# Editing a minibinder against a Myxococcia transcriptional repressor

The target, a transcriptional repressor from Myxococcia or one domain of it: MRAGAAPGIVPAVTQTPPEPAPRRHQTRQRARILAWLRATDSHPTALQTHEALVEELPNLSLGTVYRNLEVLVSEGAIDEVASAGAGVRYDGNPKPHHHFICESCGAIDDLHLQAPPELARKLRRARGRTARRIRIDFYGLCEACELHGSKTGTGR

The starting binder: MSRDGEYDEAMVRRMLRDFRAAARNGEPKALESLRRLLRDEALSPEDRPIFRELHPEMRRELRRQ

This is the structural model for those sequences.
Amino acid sequence: MRAGAAPGIVPAVTQTPPEPAPRRHQTRQRARILAWLRATDSHPTALQTHEALVEELPNLSLGTVYRNLEVLVSEGAIDEVASAGAGVRYDGNPKPHHHFICESCGAIDDLHLQAPPELARKLRRARGRTARRIRIDFYGLCEACELHGSKTGTGR
Amino acid sequence: MSRDGEYDEAMVRRMLRDFRAAARNGEPKALESLRRLLRDEALSPEDRPIFRELHPEMRRELRRQ
């Protein structure tokens, strides 16, 4: 019943249990979220992440997903992908790479380009700063959406 | 009071942004997480006012779902 406290039974904050592991279920849920994000390249949103995991973890609340994603981002275990203000997507591969984001359908492609070295040199010259990484997000229309914009008839 | 930090104002604002993105992109599976939450009346009385202040578009769309 009690969390392993020695005698001296105190139920509230004074009940000398070992410092509880009050986030044990959240730590386990966070590990499951991370594992799933590492296994996908779909760049899911928080909503998609919850929907994907709710069968496995039926008590997983949407709030828990948002909180754990925030922790994982702050720890550098996952990354946020910039979106044109339409939502946030997550990338389980935190190594530097770039993205192409379709402004019409929201598709995100991973791009393994090298950032031009002159960008870092311009930053150092202008601000005296040294960049440790560069991430570039390209915004435009994917091939399918370009074709749809040239003609009507692709699923409208 | 909210337990485990269920839903605070900052989180709900992020959910609204994500809902707008999912609705704009035609992602009905992603919206199901919110629909399930609201349909099952899982919101506590403490959390309902925060969701009542969500953007009216979100409320209309969820009611249609």
């Amino acid at each position: 019943m009690r969390a392993g406290a020695a005698p001296g039974i105190v139920p509230a904050v004074t009940q000398t249990p070992p410092e509880p592991a009050p986030r044990r279920h959240q730590t386990r849920q966070r590990a499951r979220i991370l594992a799933w994000l590492r296994a996908t390249d779909s760049h899911p949103t928080a909503l998609q992440t919850h929907e994907a995991l709710v069968e496995e973890l039926p008590n997983l609340s949407l709030g828990t997903v948002y909180r754990n994603l925030e922790v994982l981002v702050s720890e550098g275990a996952i990354d946020e992908v910039a979106s044109a203000g339409a939502g946030v997507r997550y990338d389980g591969n935190p190594k530097p790479h770039h993205h192409f984001i379709c402004e019409s359908c929201g598709a995100i492609d991973d791009l393994h380009l090298q950032a031009p070295p002159e960008l870092a040199r311009k930053l150092r010259r202008a601000r005296g700063r040294t960049a440790r990484r560069i991430r570039i997000d390209f915004y435009g229309l994917c091939e399918a959406c370009e074709l749809h914009g040239s003609k009507t008839g692709t699923g409208r | 009071m909210s337990r485990d930090g269920e839903y605070d104002e900052a989180m709900v604002r992020r959910m609204l942004r994500d809902f707008r993105a999912a609705a704009r992109n035609g992602e009905p599976k992603a919206l199901e997480s919110l629909r399930r939450l609201l349909r099952d009346e899982a919101l506590s009385p403490e959390d309902r006012p925060i969701f009542r202040e969500l953007h009216p578009e979100m409320r209309r769309e969820l009611r249609r779902q």

All structures here are computed, and every effect on binding is a prediction drawn from them, not a measurement.

## 1. S33->T

Binder S33, in helix 2, grazes target L47, H50, E51 and L62. Is S33->T likely to improve, impair or maintain binding?

It is predicted to improve it, and this mutant becomes the working design. T33 brushes only target L62, but binder F19 now packs against that leucine too. Threonine's extra methyl group may help settle this hydrophobic patch.

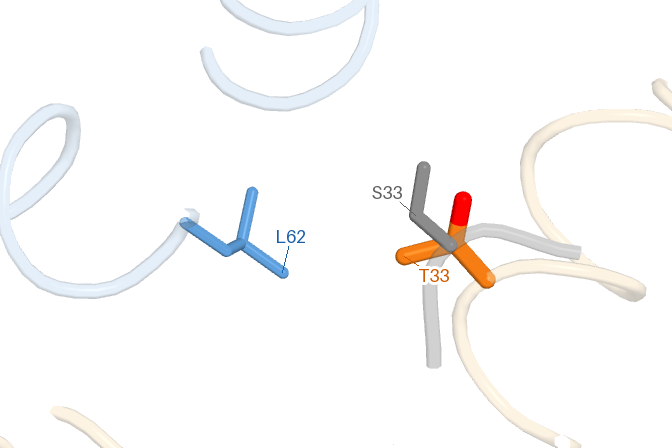
S33->T near target L62, with the old binder overlaid on the new pose (old side chain gray, new orange, target residues blue). Here and below, any dashes link polar atoms that lie close in one sampled model; the discussion ignores those that don't recur across predictions.

## 2. Y7->N, F19->W, N25->I

Binder Y7 rests on target G63 and hydrogen-bonds to its backbone, F19 packs against target L47 and L62, and N25 has no steady contact. In what direction, if any, would Y7->N, F19->W and N25->I move predicted binding?

Sharply downward. N7 loses its hold and W19 only skims target L47, though I25 reaches target A86. The binder shifts, gaining salt bridges but shedding E6 contacts. The lost aromatic packing probably matters, but no edit is isolated.

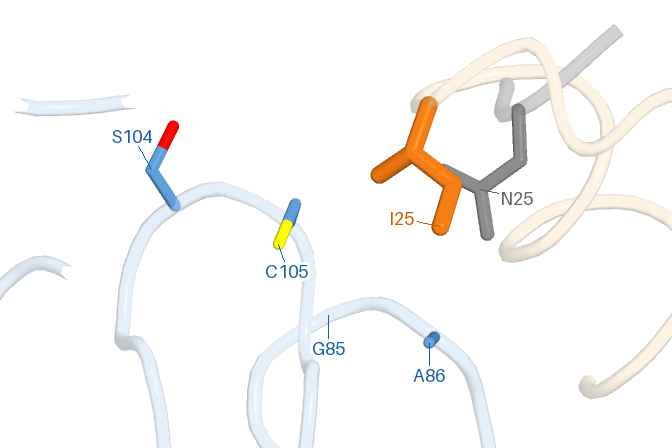
N25->I with target G85 and A86.

## 3. R14->K, N25->H, E46->Q

Binder R14 lies against target Y66, while N25 and E46 hold nothing steadily. Would the modelled binder bind better or worse after R14->K, N25->H and E46->Q?

Worse, apparently. K14 still meets target Y66, and H25 touches target G85 and A86, hydrogen-bonding to the G85 backbone. Q46 stays free, and binder E6 leaves target G63. Lysine may cover the tyrosine less well than arginine's flat tip does.

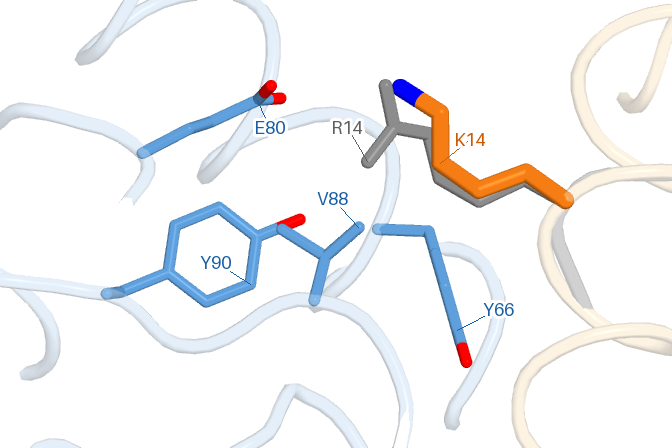
R14->K with target Y66, E80, V88 and Y90.

## 4. R14->Q

The lone edit R14->Q removes the charge from the helix 1 residue lying on target Y66. Is this mutant expected to be weaker or stronger?

Weaker. Q14 still touches the tyrosine, but the pose moves and binder E6 slips off target G63. Arginine's reach or charge may help position the binder.

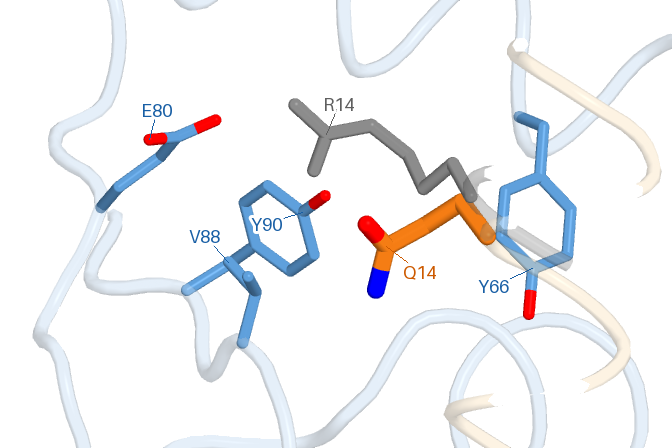
R14->Q with target Y66, E80, V88 and Y90.

## 5. S2->Q, F19->Y, L54->A

Binder F19 sits against target L47 and L62; binder S2 and L54 make no lasting contact. With S2->Q, F19->Y and L54->A, does the mutant bind more tightly than the working design?

No, predicted binding is much weaker. Y19 loses target L62 and hardly reaches L47, while Q2 and A54 remain unengaged. A hydroxyl may fit poorly between leucines, though shortening binder L54 could also loosen the fold.

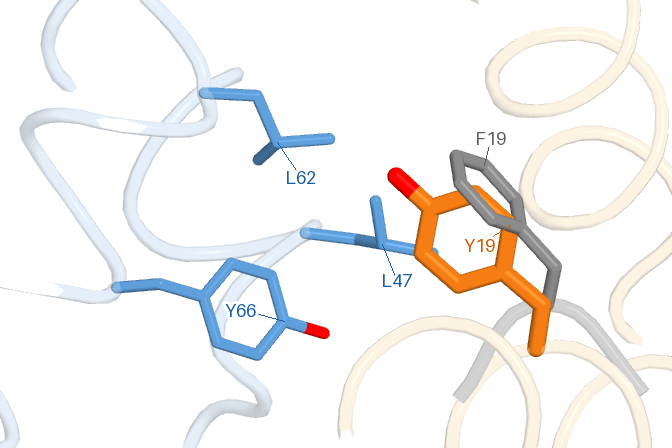
F19->Y with target L47, L62 and Y66.

## 6. E9->D, M11->R, P49->V

Binder M11 nestles against target G63, Y66 and R67, whereas E9 and P49 have no steady partners. Are E9->D, M11->R and P49->V likely to improve, impair or maintain binding?

They are predicted to impair it. D9 and V49 add no contact. R11 forms a salt bridge with target E70, but leaves G63 and sits close to the like-charged R67. The binder shifts and E6 loses contacts, costs that the new polar links apparently cannot repay.

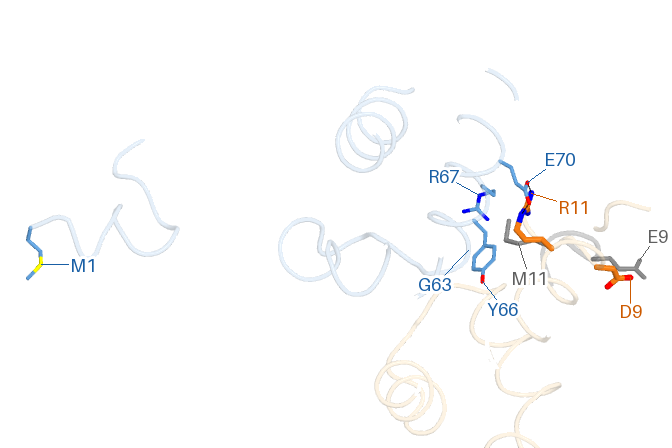
M11->R and E9->D with target G63, Y66, R67 and E70.

## 7. E6->Q, E9->K, A22->N

Binder E6 rests on target G63 and makes hydrogen bonds with S61, T64 and R67. Binder A22 grazes target L47, and E9 is free. Which way, if any, would E6->Q, E9->K and A22->N move predicted binding?

Far downward. Q6 and K9 hold nothing, N22 just brushes target T45, and in the altered pose binder D18 leaves target L47. Losing the glutamate's network is a plausible cause, though the other edits may contribute.

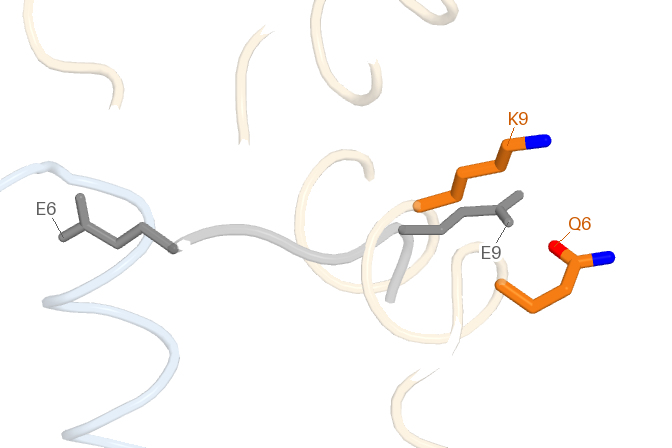
E6->Q and E9->K, with the old binder overlaid on the new pose and no target residue close enough to draw.

## 8. K29->R

Binder K29, in helix 2, leans on target E51. Would the binder bind better or worse after K29->R?

Neither; it is predicted to be similar, and K29 stays. R29 keeps the same contact, suggesting that either long, positive side chain suits this acidic neighbor. A new salt bridge from binder R14 to target E70 brings no evident benefit.

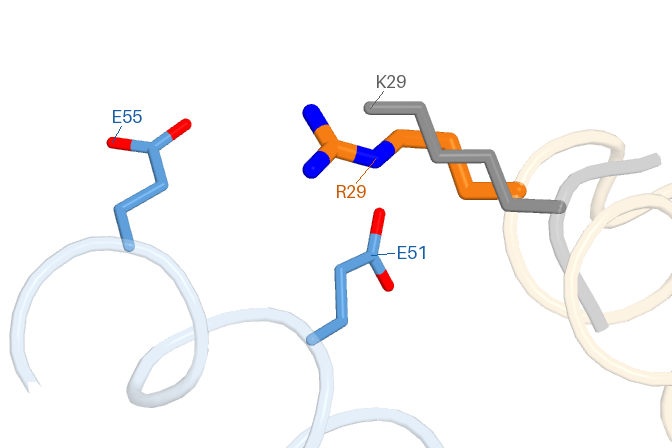
K29->R with target E51 and E55.

## 9. R3->P, E6->R, M15->I

Binder E6 engages target S61, G63, T64 and R67, M15 packs against target L62 and Y66, and R3 is free. Weaker or stronger: the modelled binder with R3->P, E6->R and M15->I?

Weaker. P3 and R6 have no steady contact, I15 keeps only target Y66, and as the binder moves, Y7 loses its hydrogen bond to target G63. Putting a positive charge where E6 met target R67 may be what unseats this loop.

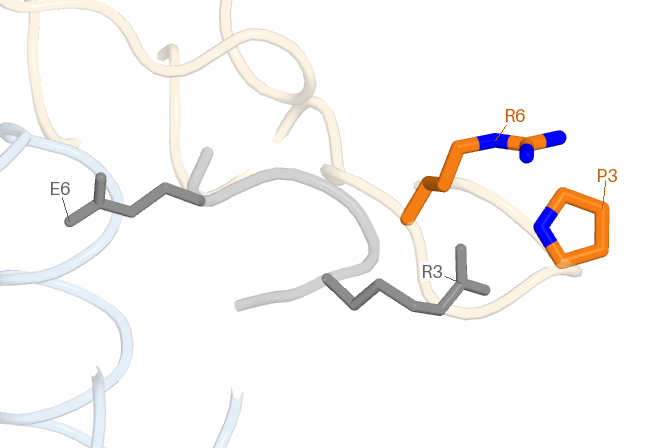
E6->R and R3->P, with the old binder overlaid on the new pose and no target residue close enough to draw.

## 10. E9->A, R14->Q, R39->A

Of binder E9, R14 and R39, only R14 steadily touches the target, at Y66. Does the mutant with E9->A, R14->Q and R39->A bind more tightly than the working design?

No, predicted binding is essentially unchanged, and the edits are dropped. Q14 retains target Y66 and the alanines touch nothing, while binder M11 leaves target G63 and K29 leaves target E51. Since R14->Q alone does worse, the alanines may compensate, but the contacts do not show how.

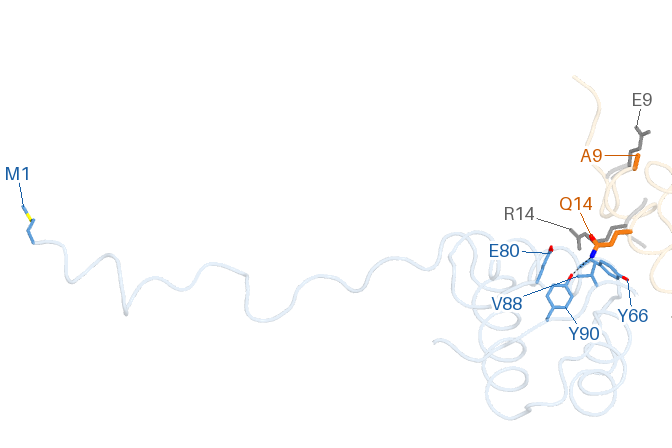
R14->Q and E9->A with target Y66, E80, V88 and Y90.

## 11. M11->W

Binder M11 fits against target G63, Y66 and R67. Is M11->W likely to improve, impair or maintain binding?

It is predicted to impair it severely. W11 touches the same residues, but the binder is displaced and E6 loses links to target S61, G63 and R67, despite new hydrogen bonds elsewhere. As with arginine, a larger side chain seems to disturb the fit that methionine allows.

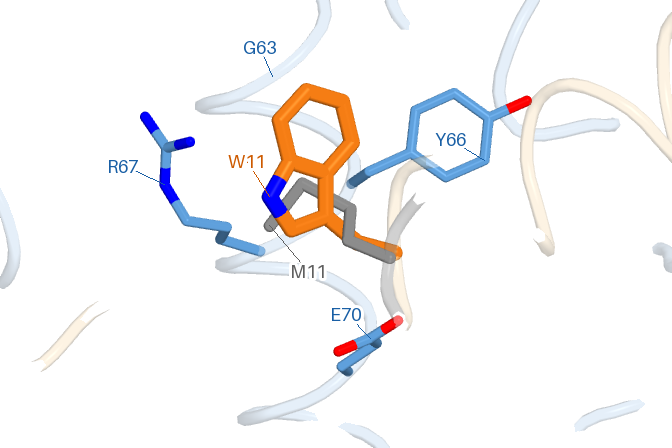
M11->W with target G63, Y66, R67 and E70.

## 12. D18->F

Binder D18, in helix 1, sits against target L47 and hydrogen-bonds to Y66. In what direction, if any, would D18->F move predicted binding?

Steeply downward, and the mutant cannot be placed reliably on the target. Phenylalanine might seem a good partner for leucine, but it cannot make aspartate's hydrogen bond and probably needs too much room.

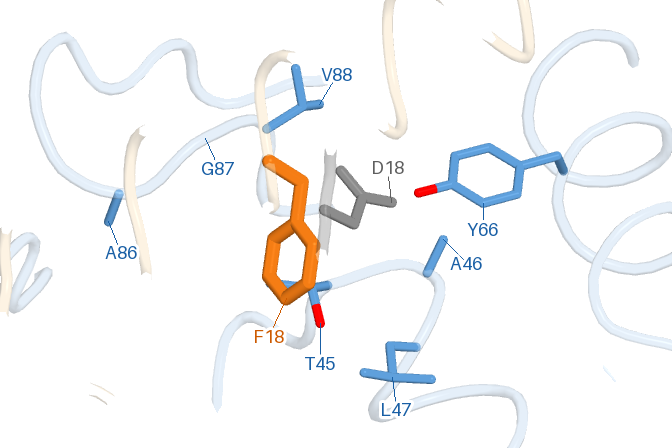
D18->F with target T45, L47, Y66 and A86.

## 13. D18->Y

D18->Y puts a ring bearing a hydroxyl where the binder meets target L47 and Y66. Would the modelled binder bind better or worse?

Much worse, again with no trustworthy pose. Offering a hydrogen-bonding group does not rescue the ring, which suggests that aspartate's small size, its charge or both matter here.

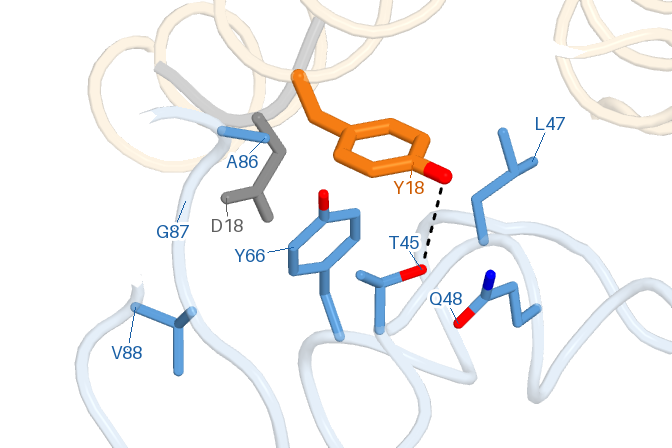
D18->Y with target L47, Q48, Y66 and A86.

## 14. E27->L

Binder E27, in the loop after helix 1, only grazes target Q48 in the working design. Is the binder with E27->L expected to be weaker or stronger?

Much weaker. L27 finds no partner and the pose changes, pulling binder E6 from target S61 and G63, and F19 from target L62. So light a contact hardly explains the loss; glutamate may also support the loop's shape.

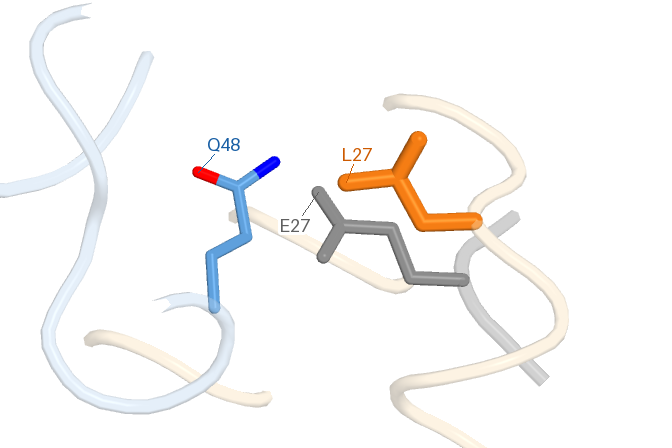
E27->L with target Q48.

## 15. E46->A

Binder E46 sits in a loop with no steady target contact. Does the E46->A mutant bind more tightly than the working design?

No, predicted binding is about the same, and E46 is kept. The alanine makes no contact either, so this side chain seems to contribute little.

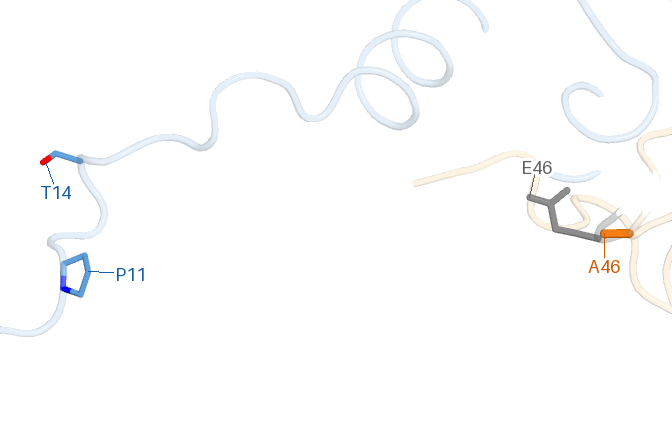
E46->A with target P11 and T14.

## 16. D4->R, E6->D, F19->L

Binder E6 engages target S61, G63, T64 and R67, F19 spans target L47 and L62, and D4 is free. Are D4->R, E6->D and F19->L likely to improve, impair or maintain binding?

They are predicted to impair it greatly. R4 and D6 hold nothing, and L19 keeps only target L47. The binder slides, with Y7 moving from target G63 to E70. Aspartate and leucine preserve charge and hydrophobicity, respectively, but both may lack the necessary reach.

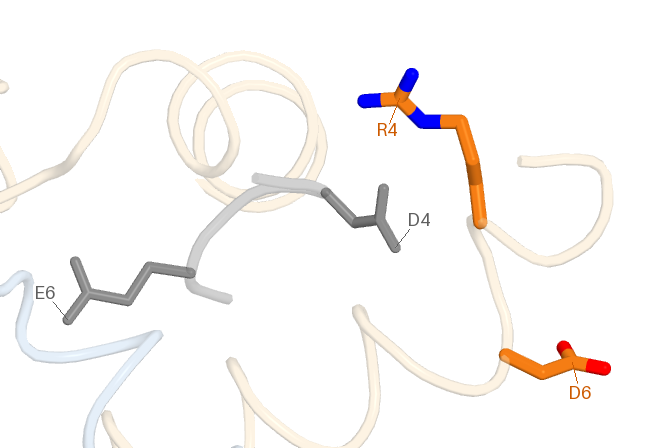
E6->D and D4->R, with the old binder overlaid on the new pose and no target residue close enough to draw.

## 17. M15->I, N25->R, H55->Y

Binder M15 packs against target L62 and Y66, while N25 and H55 lack steady contacts. Which way, if any, would M15->I, N25->R and H55->Y move predicted binding?

Upward, and all three edits enter the working design. I15 keeps both partners, and Y55 stays off the target. R25 rests on target A86 and hydrogen-bonds to its backbone, despite the like-charged R89 nearby. Binder T33 and R36 now pack against target L62 and V54, respectively. A broader interface may explain the gain, but no single edit can claim it: I15 and other residues reaching A86 also appear in poorer mutants.

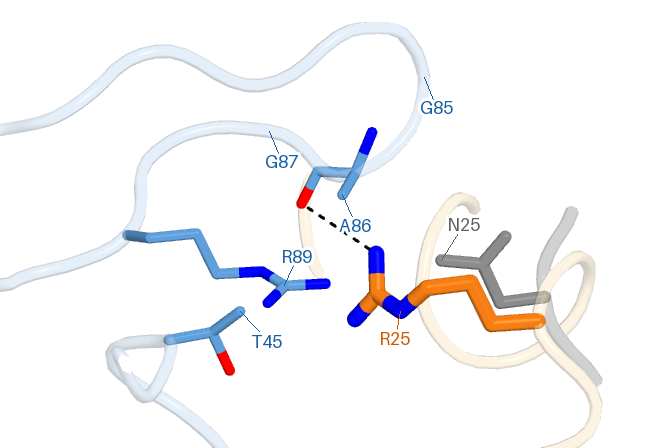
N25->R with target G85, A86, G87 and R89.

## 18. R24->W, K29->R, R36->L

Binder R24 brushes target G85, K29 leans on target E51, and R36 lies on target V54 while hydrogen-bonding to the P58 backbone. Would the modelled binder bind better or worse after R24->W, K29->R and R36->L?

Far worse. R29 keeps target E51 and binder A21 reaches target A86, but W24 and L36 hold nothing. K29->R alone was neutral earlier, so suspicion falls on the other two, particularly leucine's inability to replace R36's reach and hydrogen bond.

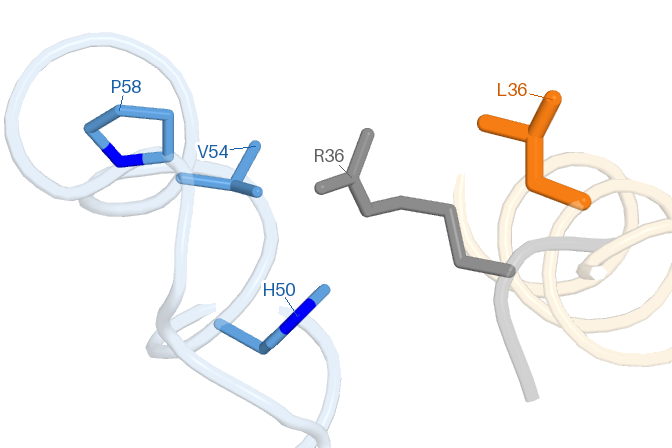
R36->L with target H50, V54 and P58.

## 19. Y7->T, I15->G, E27->H

Binder Y7 holds target G63, I15 packs against target L62 and Y66, and E27 now hydrogen-bonds to target Q48. Weaker or stronger: the binder with Y7->T, I15->G and E27->H?

Much weaker by prediction, with no dependable pose. Three contact points change together, so blame cannot be assigned, though glycine both removes hydrophobic packing and tends to destabilize helices.

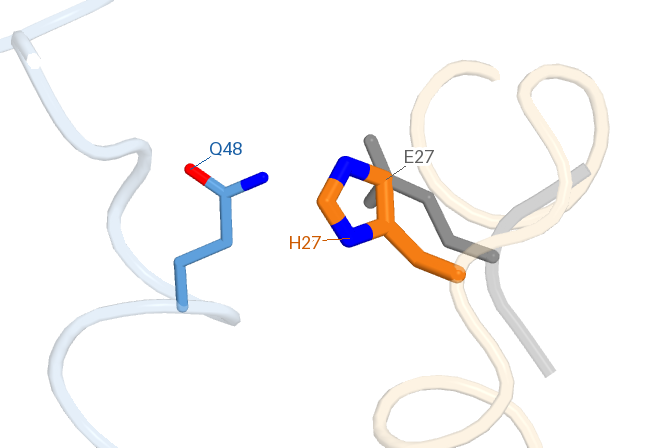
E27->H with target Q48, the mutant overlaid on the earlier design's pose.

## What this target wants

The best design is mutant 17, carrying S33->T, M15->I, N25->R and H55->Y. Its modelled interface is confident, and it is predicted to bind far better than the starting binder.

Its sequence: MSRDGEYDEAMVRRILRDFRAAARRGEPKALETLRRLLRDEALSPEDRPIFRELYPEMRRELRRQ

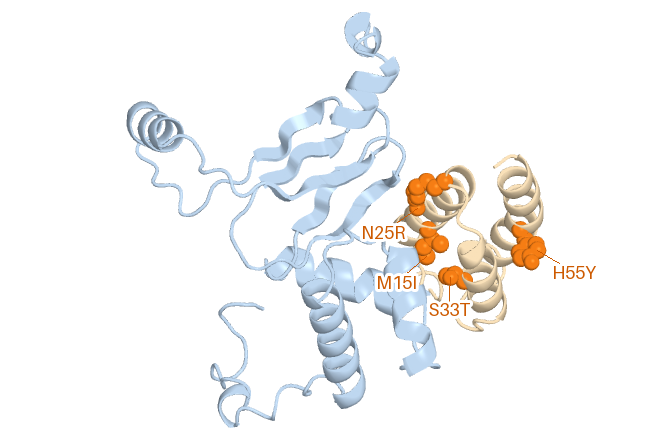
The final complex, with the target pale blue, the binder pale orange and side chains changed from the start as orange spheres.

The predictions favor closely fitted hydrophobic side chains over target L47, L62, G63 and Y66: methionine at binder position 11, isoleucine or methionine at 15, phenylalanine at 19 and threonine at 33. Alongside them, binder D18 supplies a compact acid that hydrogen-bonds to target Y66, and R14 lies on that ring while bonding to target Y90.

Around this center, the models favor binder E6 for target S61 and R67, Y7 for target G63, and E27 for target Q48. Long, positive side chains line the edge: binder R25 at target A86, lysine or arginine at 29 beside target E51, and R36 at target V54 and P58. The evidence for binder positions 6, 7, 15, 19, 25 and 36 comes from combined edits and is less certain.

The predictions argue against bulky rings at binder positions 11 and 18, leucine at 27, and changes that pull E6 off the target. Extra salt bridges do not appear to make up for disturbing that fit.